# Side-chain swaps in a minibinder against hydroxymyristoyl-ACP dehydratase

The target is hydroxymyristoyl-ACP dehydratase from Gammaproteobacteria.

Target sequence: MQTLIQSTIRHIGAGHPSLPGHFPGHPVVPGVVILDQVAAVAHAHGLGPVEALPQVKFLAPLGPETAFRVEIDPPGHGGRQAFRVLAADGEAPVTFCAGQLITTHDTADA

Starting binder: MAVLYSQYSKVTKVFTAEAKSKEELLELFKKEAKKFKGYKKVIIYPGEDGDLRLYAHLEDEDGNGYDLFVSGRNPKRKKFFATFIVEEYEEEEE

The predicted pose of the binder on its target:
Amino acid sequence: MQTLIQSTIRHIGAGHPSLPGHFPGHPVVPGVVILDQVAAVAHAHGLGPVEALPQVKFLAPLGPETAFRVEIDPPGHGGRQAFRVLAADGEAPVTFCAGQLITTHDTADA
Amino acid sequence: MAVLYSQYSKVTKVFTAEAKSKEELLELFKKEAKKFKGYKKVIIYPGEDGDLRLYAHLEDEDGNGYDLFVSGRNPKRKKFFATFIVEEYEEEEE
């Protein structure tokens, strides 16, 4: 039975190679780096590579050193899995990114 | 119904590719990056455990910013499966 995937607490270090030039004077994690975190969580939980992102919304800027978690729902219609990137501090329910993903099955566990 | 939109960027393209080696995957990344002009910095770093992560901050001739990212994961097969993501962001300000 496949259940909700929830990651451990993660962050993007202030030294991450994508941060220089993004943006001058105010570093913000690029959306594609956030999505790589989602893909890494999916892979760590036995899903295949992300092959499509039918929906992606970046709802709040994610700063370096900011704690977050990734959640991925079980597969729904069309094999799409909803995902979200959430603040892990527990003070405010900030969502940084939300969307839907599709993974390949070349790494299927069966 | 609430309408949500990106505050800093939007994903304009997502696709996958296969390569038999990290070297071939890097060449695919360079091909995709050459479709953009302007900012010439490319950041290449390896991932963990056979992963490959490639990042480039790019621009077009109108000054629109793009991030090209690829993460190639090797599922213990003879090849890497890579996800290519292109993000368009706005850098124009007053």

All structures and binding effects here are computed predictions, so experiments might show something different.

## Design 1

Binder Ser71, on strand 4, hydrogen-bonds to target Asp36. Is the p.Ser71Arg variant a poorer binder than the starting design?

Result: No, it is predicted to bind better and becomes the running best. The pose shifts, and Arg71 forms a salt bridge with target Asp36 while lying against Ala39 and Ala40. Its length and charge probably suit this helix. Binder Arg73 trades target Asp36 for Asp106.

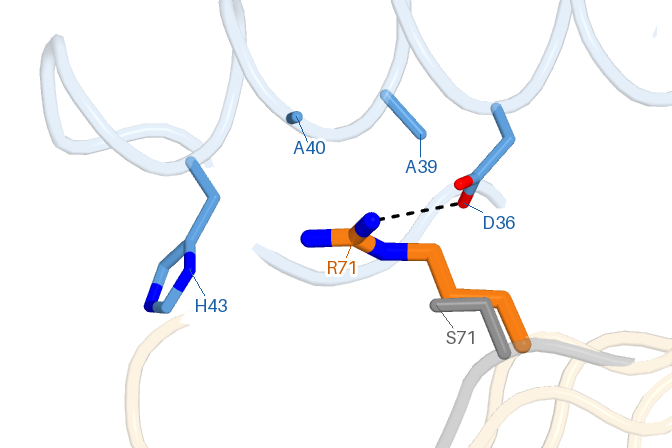
The p.Ser71Arg swap (old side chain gray, new orange) with target Asp36, Ala39 and Ala40 (blue). The close-ups each come from a single predicted structure, whose polar contacts are dashed; a bond that most other predictions lack is treated as absent in the text.

## Design 2

Binder Val11, on strand 1, rests against target Val56 and Phe58. Does p.Val11Met leave affinity intact?

Result: No, predicted affinity drops sharply. Met11 finds no lasting contact and the binder shifts, suggesting that a long, flexible chain fits this hydrophobic patch poorly.

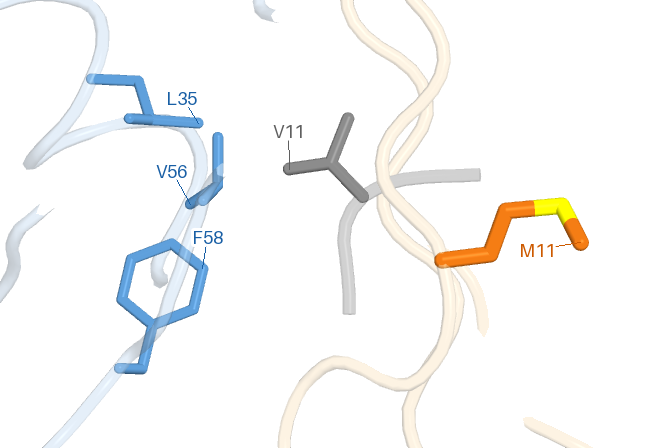
The p.Val11Met swap with target Leu35, Val56 and Phe58.

## Design 3

Binder His57 (strand 3) grazes target Gly21, while binder Arg73 (strand 4) contacts target His43, Pro49 and Asp106. Judge p.His57Phe with p.Arg73Tyr: does binding drop?

Result: Yes, modelled binding drops. Phe57 only brushes target His22, and Tyr73 keeps target His43 and Pro49 but loses the Asp106 salt bridge. Either swap could be responsible.

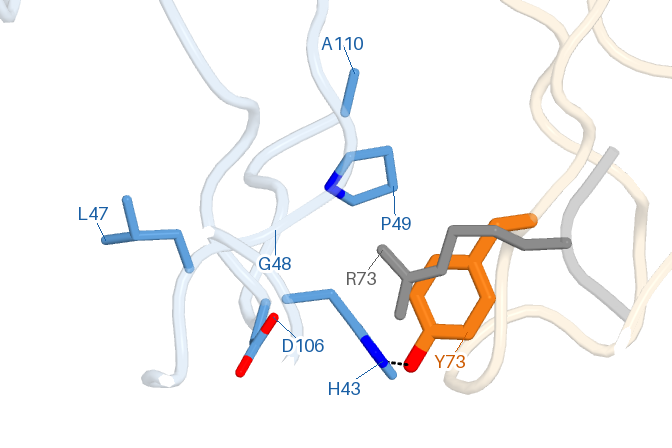
The p.Arg73Tyr swap with target His43, Pro49 and Asp106.

## Design 4

Binder Glu87, on strand 5, hydrogen-bonds to the target backbone at Gly31 and Val32. Does p.Glu87Asp improve binding, or is it a liability?

Result: It is a major predicted liability. Asp87 touches target Phe58 but makes neither hydrogen bond. It has the same charge but probably lacks the reach.

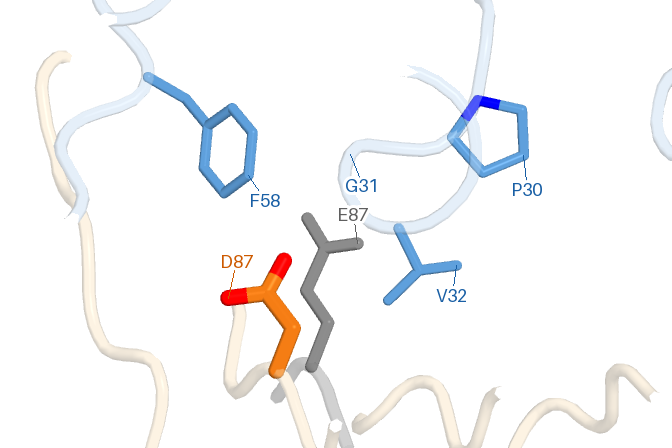
The p.Glu87Asp swap with target Gly31, Val32 and Phe58.

## Design 5

Binder Lys76 (strand 4) skims target Ala108 and Asp109, and binder Glu87 holds the target backbone. Does p.Lys76Ala with p.Glu87Asp compromise recognition?

Result: Yes, predicted recognition is compromised. Ala76 grazes target Asp109, and Asp87 touches target Val32. The backbone bonds are again missing, a likely cause given design 4.

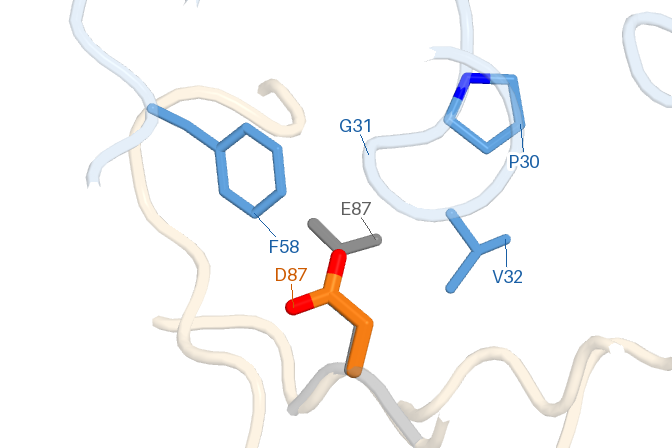
The p.Glu87Asp swap with target Pro30, Gly31 and Val32.

## Design 6

Binder Glu48 (loop) and Asp51 (strand 3) lightly touch target Arg10 and His43, respectively. Is the variant with p.Glu48Ser and p.Asp51Asn a poorer binder than the running best?

Result: Yes, it is predicted to be poorer. Ser48 loses contact, while Asn51 stays near target His43. Removing negative charge may matter, but these faint contacts do not explain the decline.

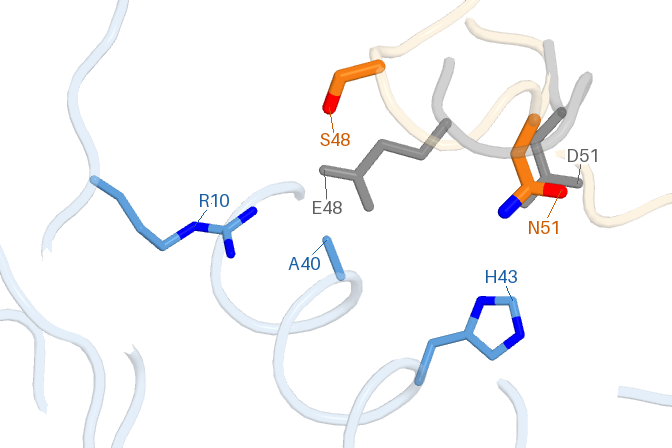
The p.Glu48Ser and p.Asp51Asn swaps with target Arg10 and His43.

## Design 7

Binder Arg73 bonds with target His43 and Asp106. Binder Tyr89 (strand 5) hydrogen-bonds to target His22 and touches Phe23. Does p.Arg73Lys with p.Tyr89Phe leave affinity intact?

Result: No, computed affinity falls steeply. Lys73 has no stable partner, and Phe89 keeps its packing without the hydrogen bond. Either loss may contribute.

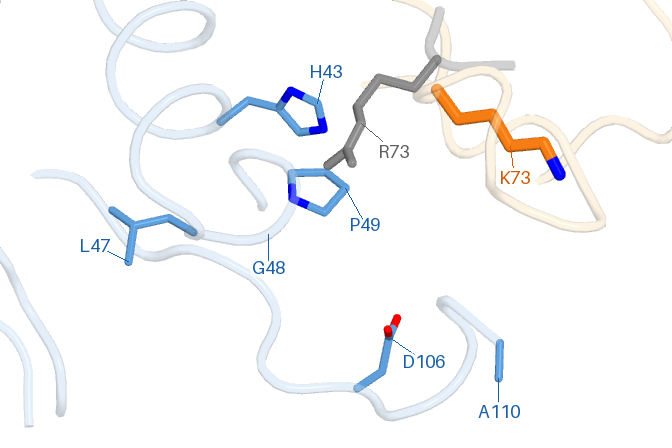
The p.Arg73Lys swap with target His43, Pro49 and Asp106.

## Design 8

Binder Arg53, on strand 3, forms a salt bridge with target Asp36. Judge p.Arg53Leu: does binding drop?

Result: Yes, it is predicted to drop. Leu53 loses touch with the target, and binder Arg71 leaves target Ala39 and Ala40. Target Asp36 seems to favor having both arginines nearby.

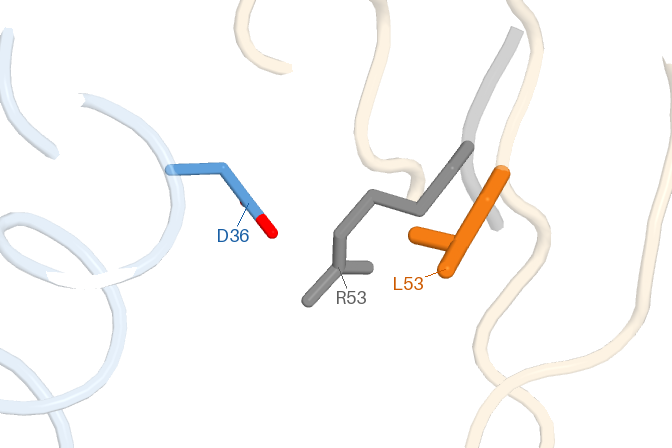
The p.Arg53Leu swap with target Asp36.

## Design 9

Binder Tyr5 (loop) and Pro75 (strand 4) have no consistent target contacts. Does p.Tyr5Pro with p.Pro75Leu improve binding, or is it a liability?

Result: It improves predicted binding, and both swaps join the running best. Pro5 meets target Phe23, and Leu75 meets target Thr107. Added packing or removing a proline from a strand may help, but neither swap is tested alone.

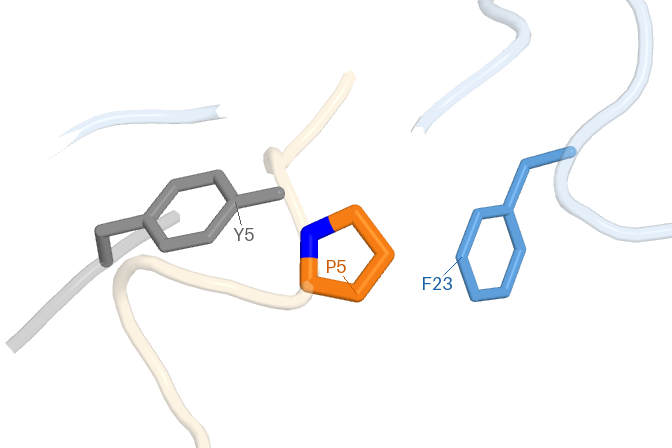
The p.Tyr5Pro swap with target Phe23, the old binder overlaid on the new pose.

## Design 10

Binder Val11 still sits against target Val56 and Phe58. Does p.Val11Ile compromise recognition?

Result: No, modelled recognition improves, giving a new running best. Ile11 keeps both contacts and adds target Leu35, although binder Pro5 leaves target Phe23. Unlike methionine, isoleucine retains valine's branching near the backbone, which probably lets it fill more space without disturbing the fit.

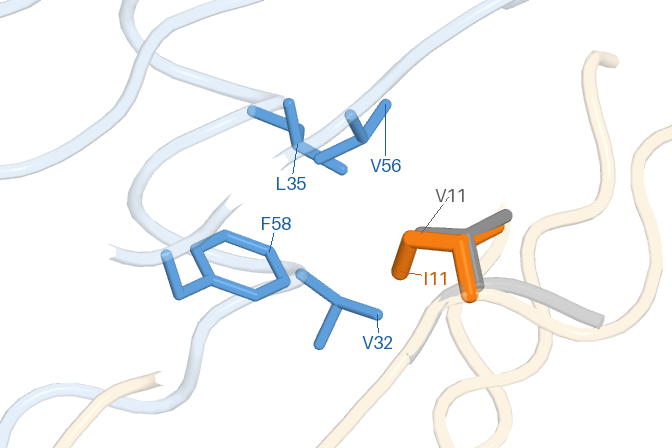
The p.Val11Ile swap with target Leu35, Val56 and Phe58.

## Design 11

Binder Tyr55, on strand 3, touches target Ser18 and hydrogen-bonds to His22. Is the p.Tyr55Phe variant a poorer binder than the running best?

Result: No, it is predicted to be equivalent, and is not kept. Phe55 loses the hydrogen bond but gains packing against target Val32, which may compensate.

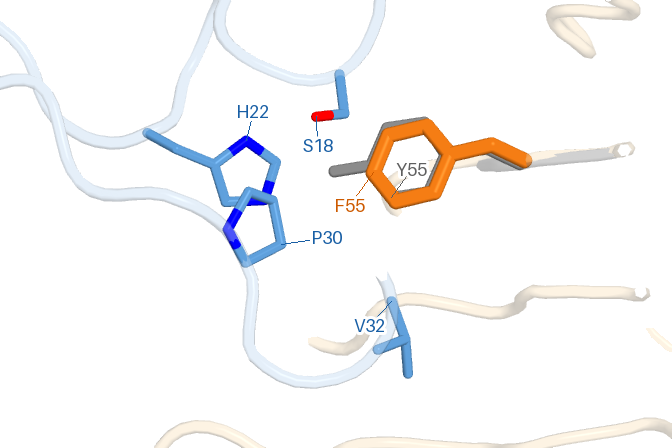
The p.Tyr55Phe swap with target Ser18, His22 and Val32.

## Design 12

Binder Arg73 now hydrogen-bonds to target His43 and the Leu47 backbone, and lies along Gly48 and Pro49. Does p.Arg73Tyr leave affinity intact?

Result: Yes, predicted affinity is intact, though the running best keeps arginine. Tyr73 rests on target His43 and Pro49 and bonds to the Val50 backbone, so positive charge appears dispensable here.

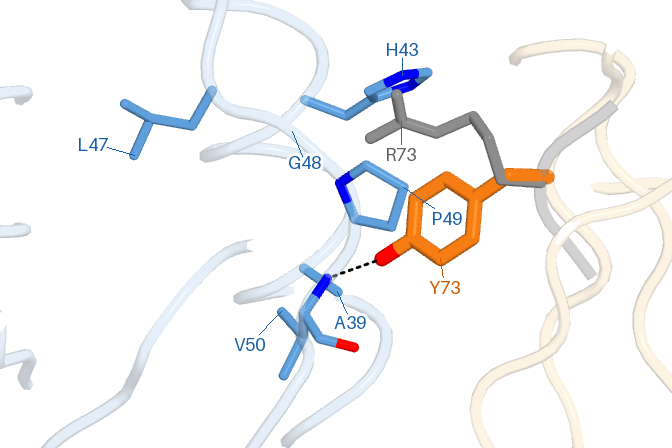
The p.Arg73Tyr swap with target His43, Pro49 and Val50.

## Design 13

Binder Leu4 (loop) brushes target Pro61, and binder Tyr55 contacts target Ser18 and His22. Judge p.Leu4Tyr with p.Tyr55Phe: does binding drop?

Result: No, computed binding holds steady, and neither swap is kept. Tyr4 finds no partner and Phe55 again adds target Val32, suggesting that the Tyr55 hydroxyl is optional.

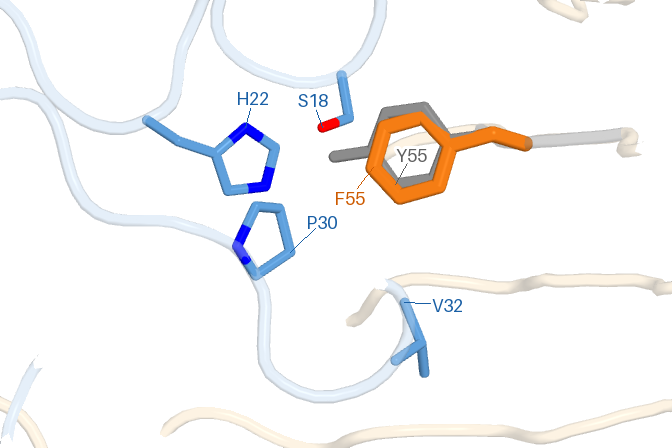
The p.Tyr55Phe swap with target Ser18, His22 and Val32.

## Design 14

Binder Phe81, on strand 5, covers target Pro49 and Thr104. Does p.Phe81Lys improve binding, or is it a liability?

Result: It is a severe predicted liability. Lys81 retains only target Pro49. A charged, flexible chain is probably a poor substitute for a broad nonpolar ring.

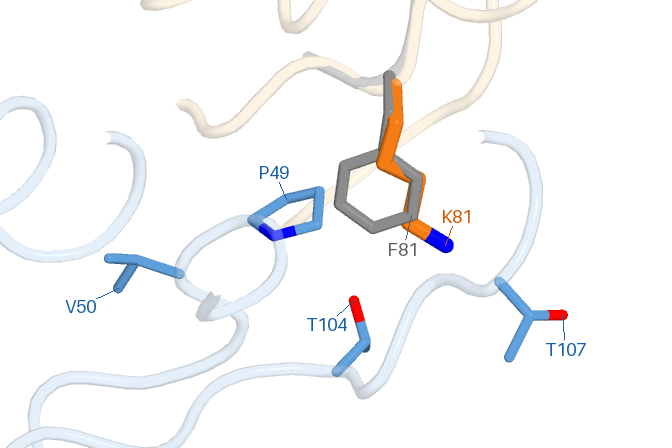
The p.Phe81Lys swap with target Pro49 and Thr104.

## Design 15

Binder Tyr89 leans on target Phe23. Does p.Tyr89Gln compromise recognition?

Result: Yes, predicted recognition suffers. Gln89 makes no lasting contact, so the lost aromatic packing is the likely cost.

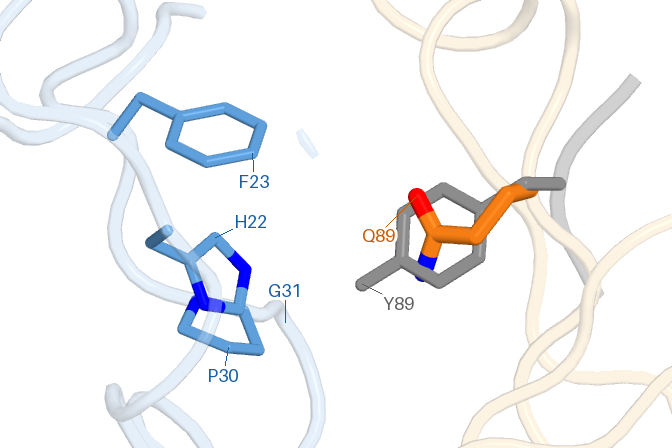
The p.Tyr89Gln swap with target His22 and Phe23.

## Design 16

Binder Arg73 spans target His43 and the loop from Leu47 to Pro49. Is the p.Arg73Ser variant a poorer binder than the running best?

Result: Yes, it is modelled as poorer. Ser73 touches only target Pro49, and seems too short to bridge helix and loop as arginine and tyrosine do.

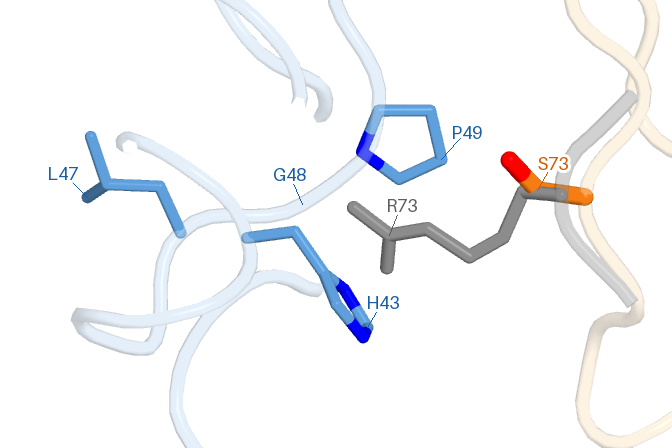
The p.Arg73Ser swap with target His43, Leu47 and Pro49.

## Design 17

Binder Asp67, on strand 4, hydrogen-bonds to target His22. Does p.Asp67Gly leave affinity intact?

Result: No, expected affinity drops. Target His22 loses its hydrogen bonds to both this position and binder Tyr55, a plausible cause. Glycine may also loosen the strand.

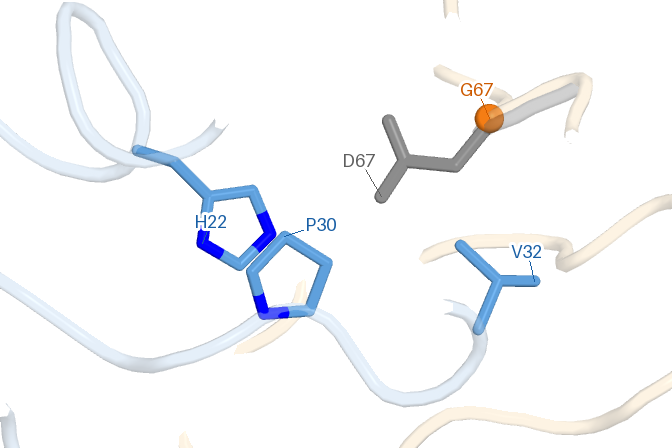
The p.Asp67Gly swap with target His22, Pro30 and Val32.

## Design 18

Binder Phe69 (strand 4) lies over target Val32 and Asp36, and binder Glu87 bonds to the target backbone. Judge p.Phe69Glu with p.Glu87Met: does binding drop?

Result: Yes, predicted binding drops greatly. Glu69 brings negative charge beside target Asp36, while Met87 touches target Gly31, Val32 and Phe58 without hydrogen bonds. Repulsion and lost bonds may both contribute.

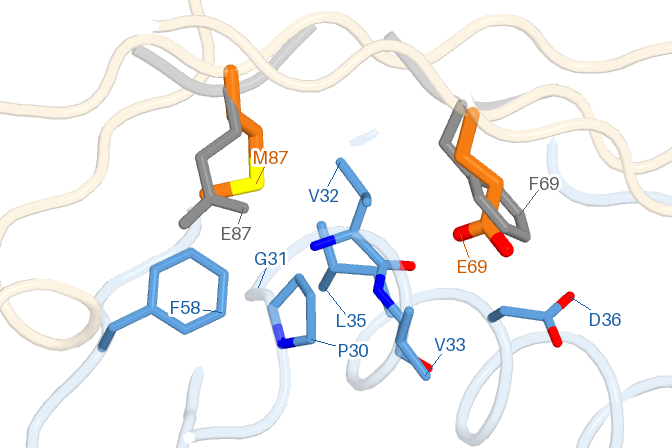
The p.Phe69Glu and p.Glu87Met swaps with target Gly31, Val32 and Asp36.

## Design 19

Binder Ala2, in the N-terminal loop, has no regular target contact. Does p.Ala2Met improve binding, or is it a liability?

Result: Neither; it is predicted to be neutral and is not kept. Met2 also stays off the target, probably explaining the indifference.

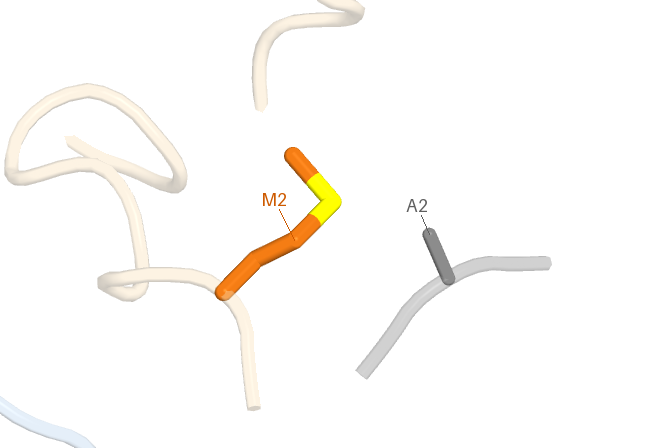
The p.Ala2Met swap, the old binder overlaid on the new pose, with no target residue close enough to draw.

## What the target favors

The overall best is design 10, carrying p.Tyr5Pro, p.Val11Ile, p.Ser71Arg and p.Pro75Leu. It is predicted to bind far better than the start, with a confidently modelled interface.

Final binder: MAVLPSQYSKITKVFTAEAKSKEELLELFKKEAKKFKGYKKVIIYPGEDGDLRLYAHLEDEDGNGYDLFVRGRNLKRKKFFATFIVEEYEEEEE

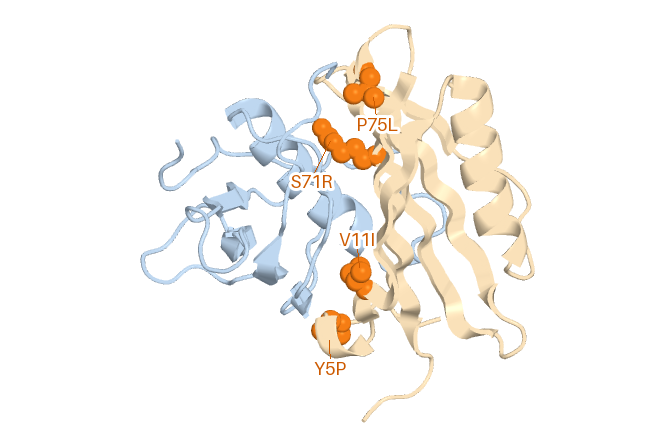
The final complex, target pale blue and binder pale orange, with changed side chains as orange spheres.

For polar contacts, the predictions favor arginines at binder positions 53 and 71 around target Asp36, glutamate at 87 to reach the target's Gly31 and Val32 backbone, and aspartate at 67 for target His22. Binder position 73 suits a large side chain that both packs and hydrogen-bonds, either arginine or tyrosine.

For packing, they favor isoleucine at binder position 11 against target Leu35, Val56 and Phe58. They also favor aromatic rings at binder 81, against target Pro49 and Thr104, and at binder 89, against target Phe23. Binder position 55 accepts tyrosine or phenylalanine. Binder Pro5 and Leu75 are favored as a pair, though neither keeps a steady contact in the final complex.

The predictions argue against methionine at binder position 11, leucine at 53, glycine at 67, serine at 73, lysine at 81, aspartate at 87 and glutamine at 89. An acid beside target Asp36 is also suspect, although it appears only in a double swap.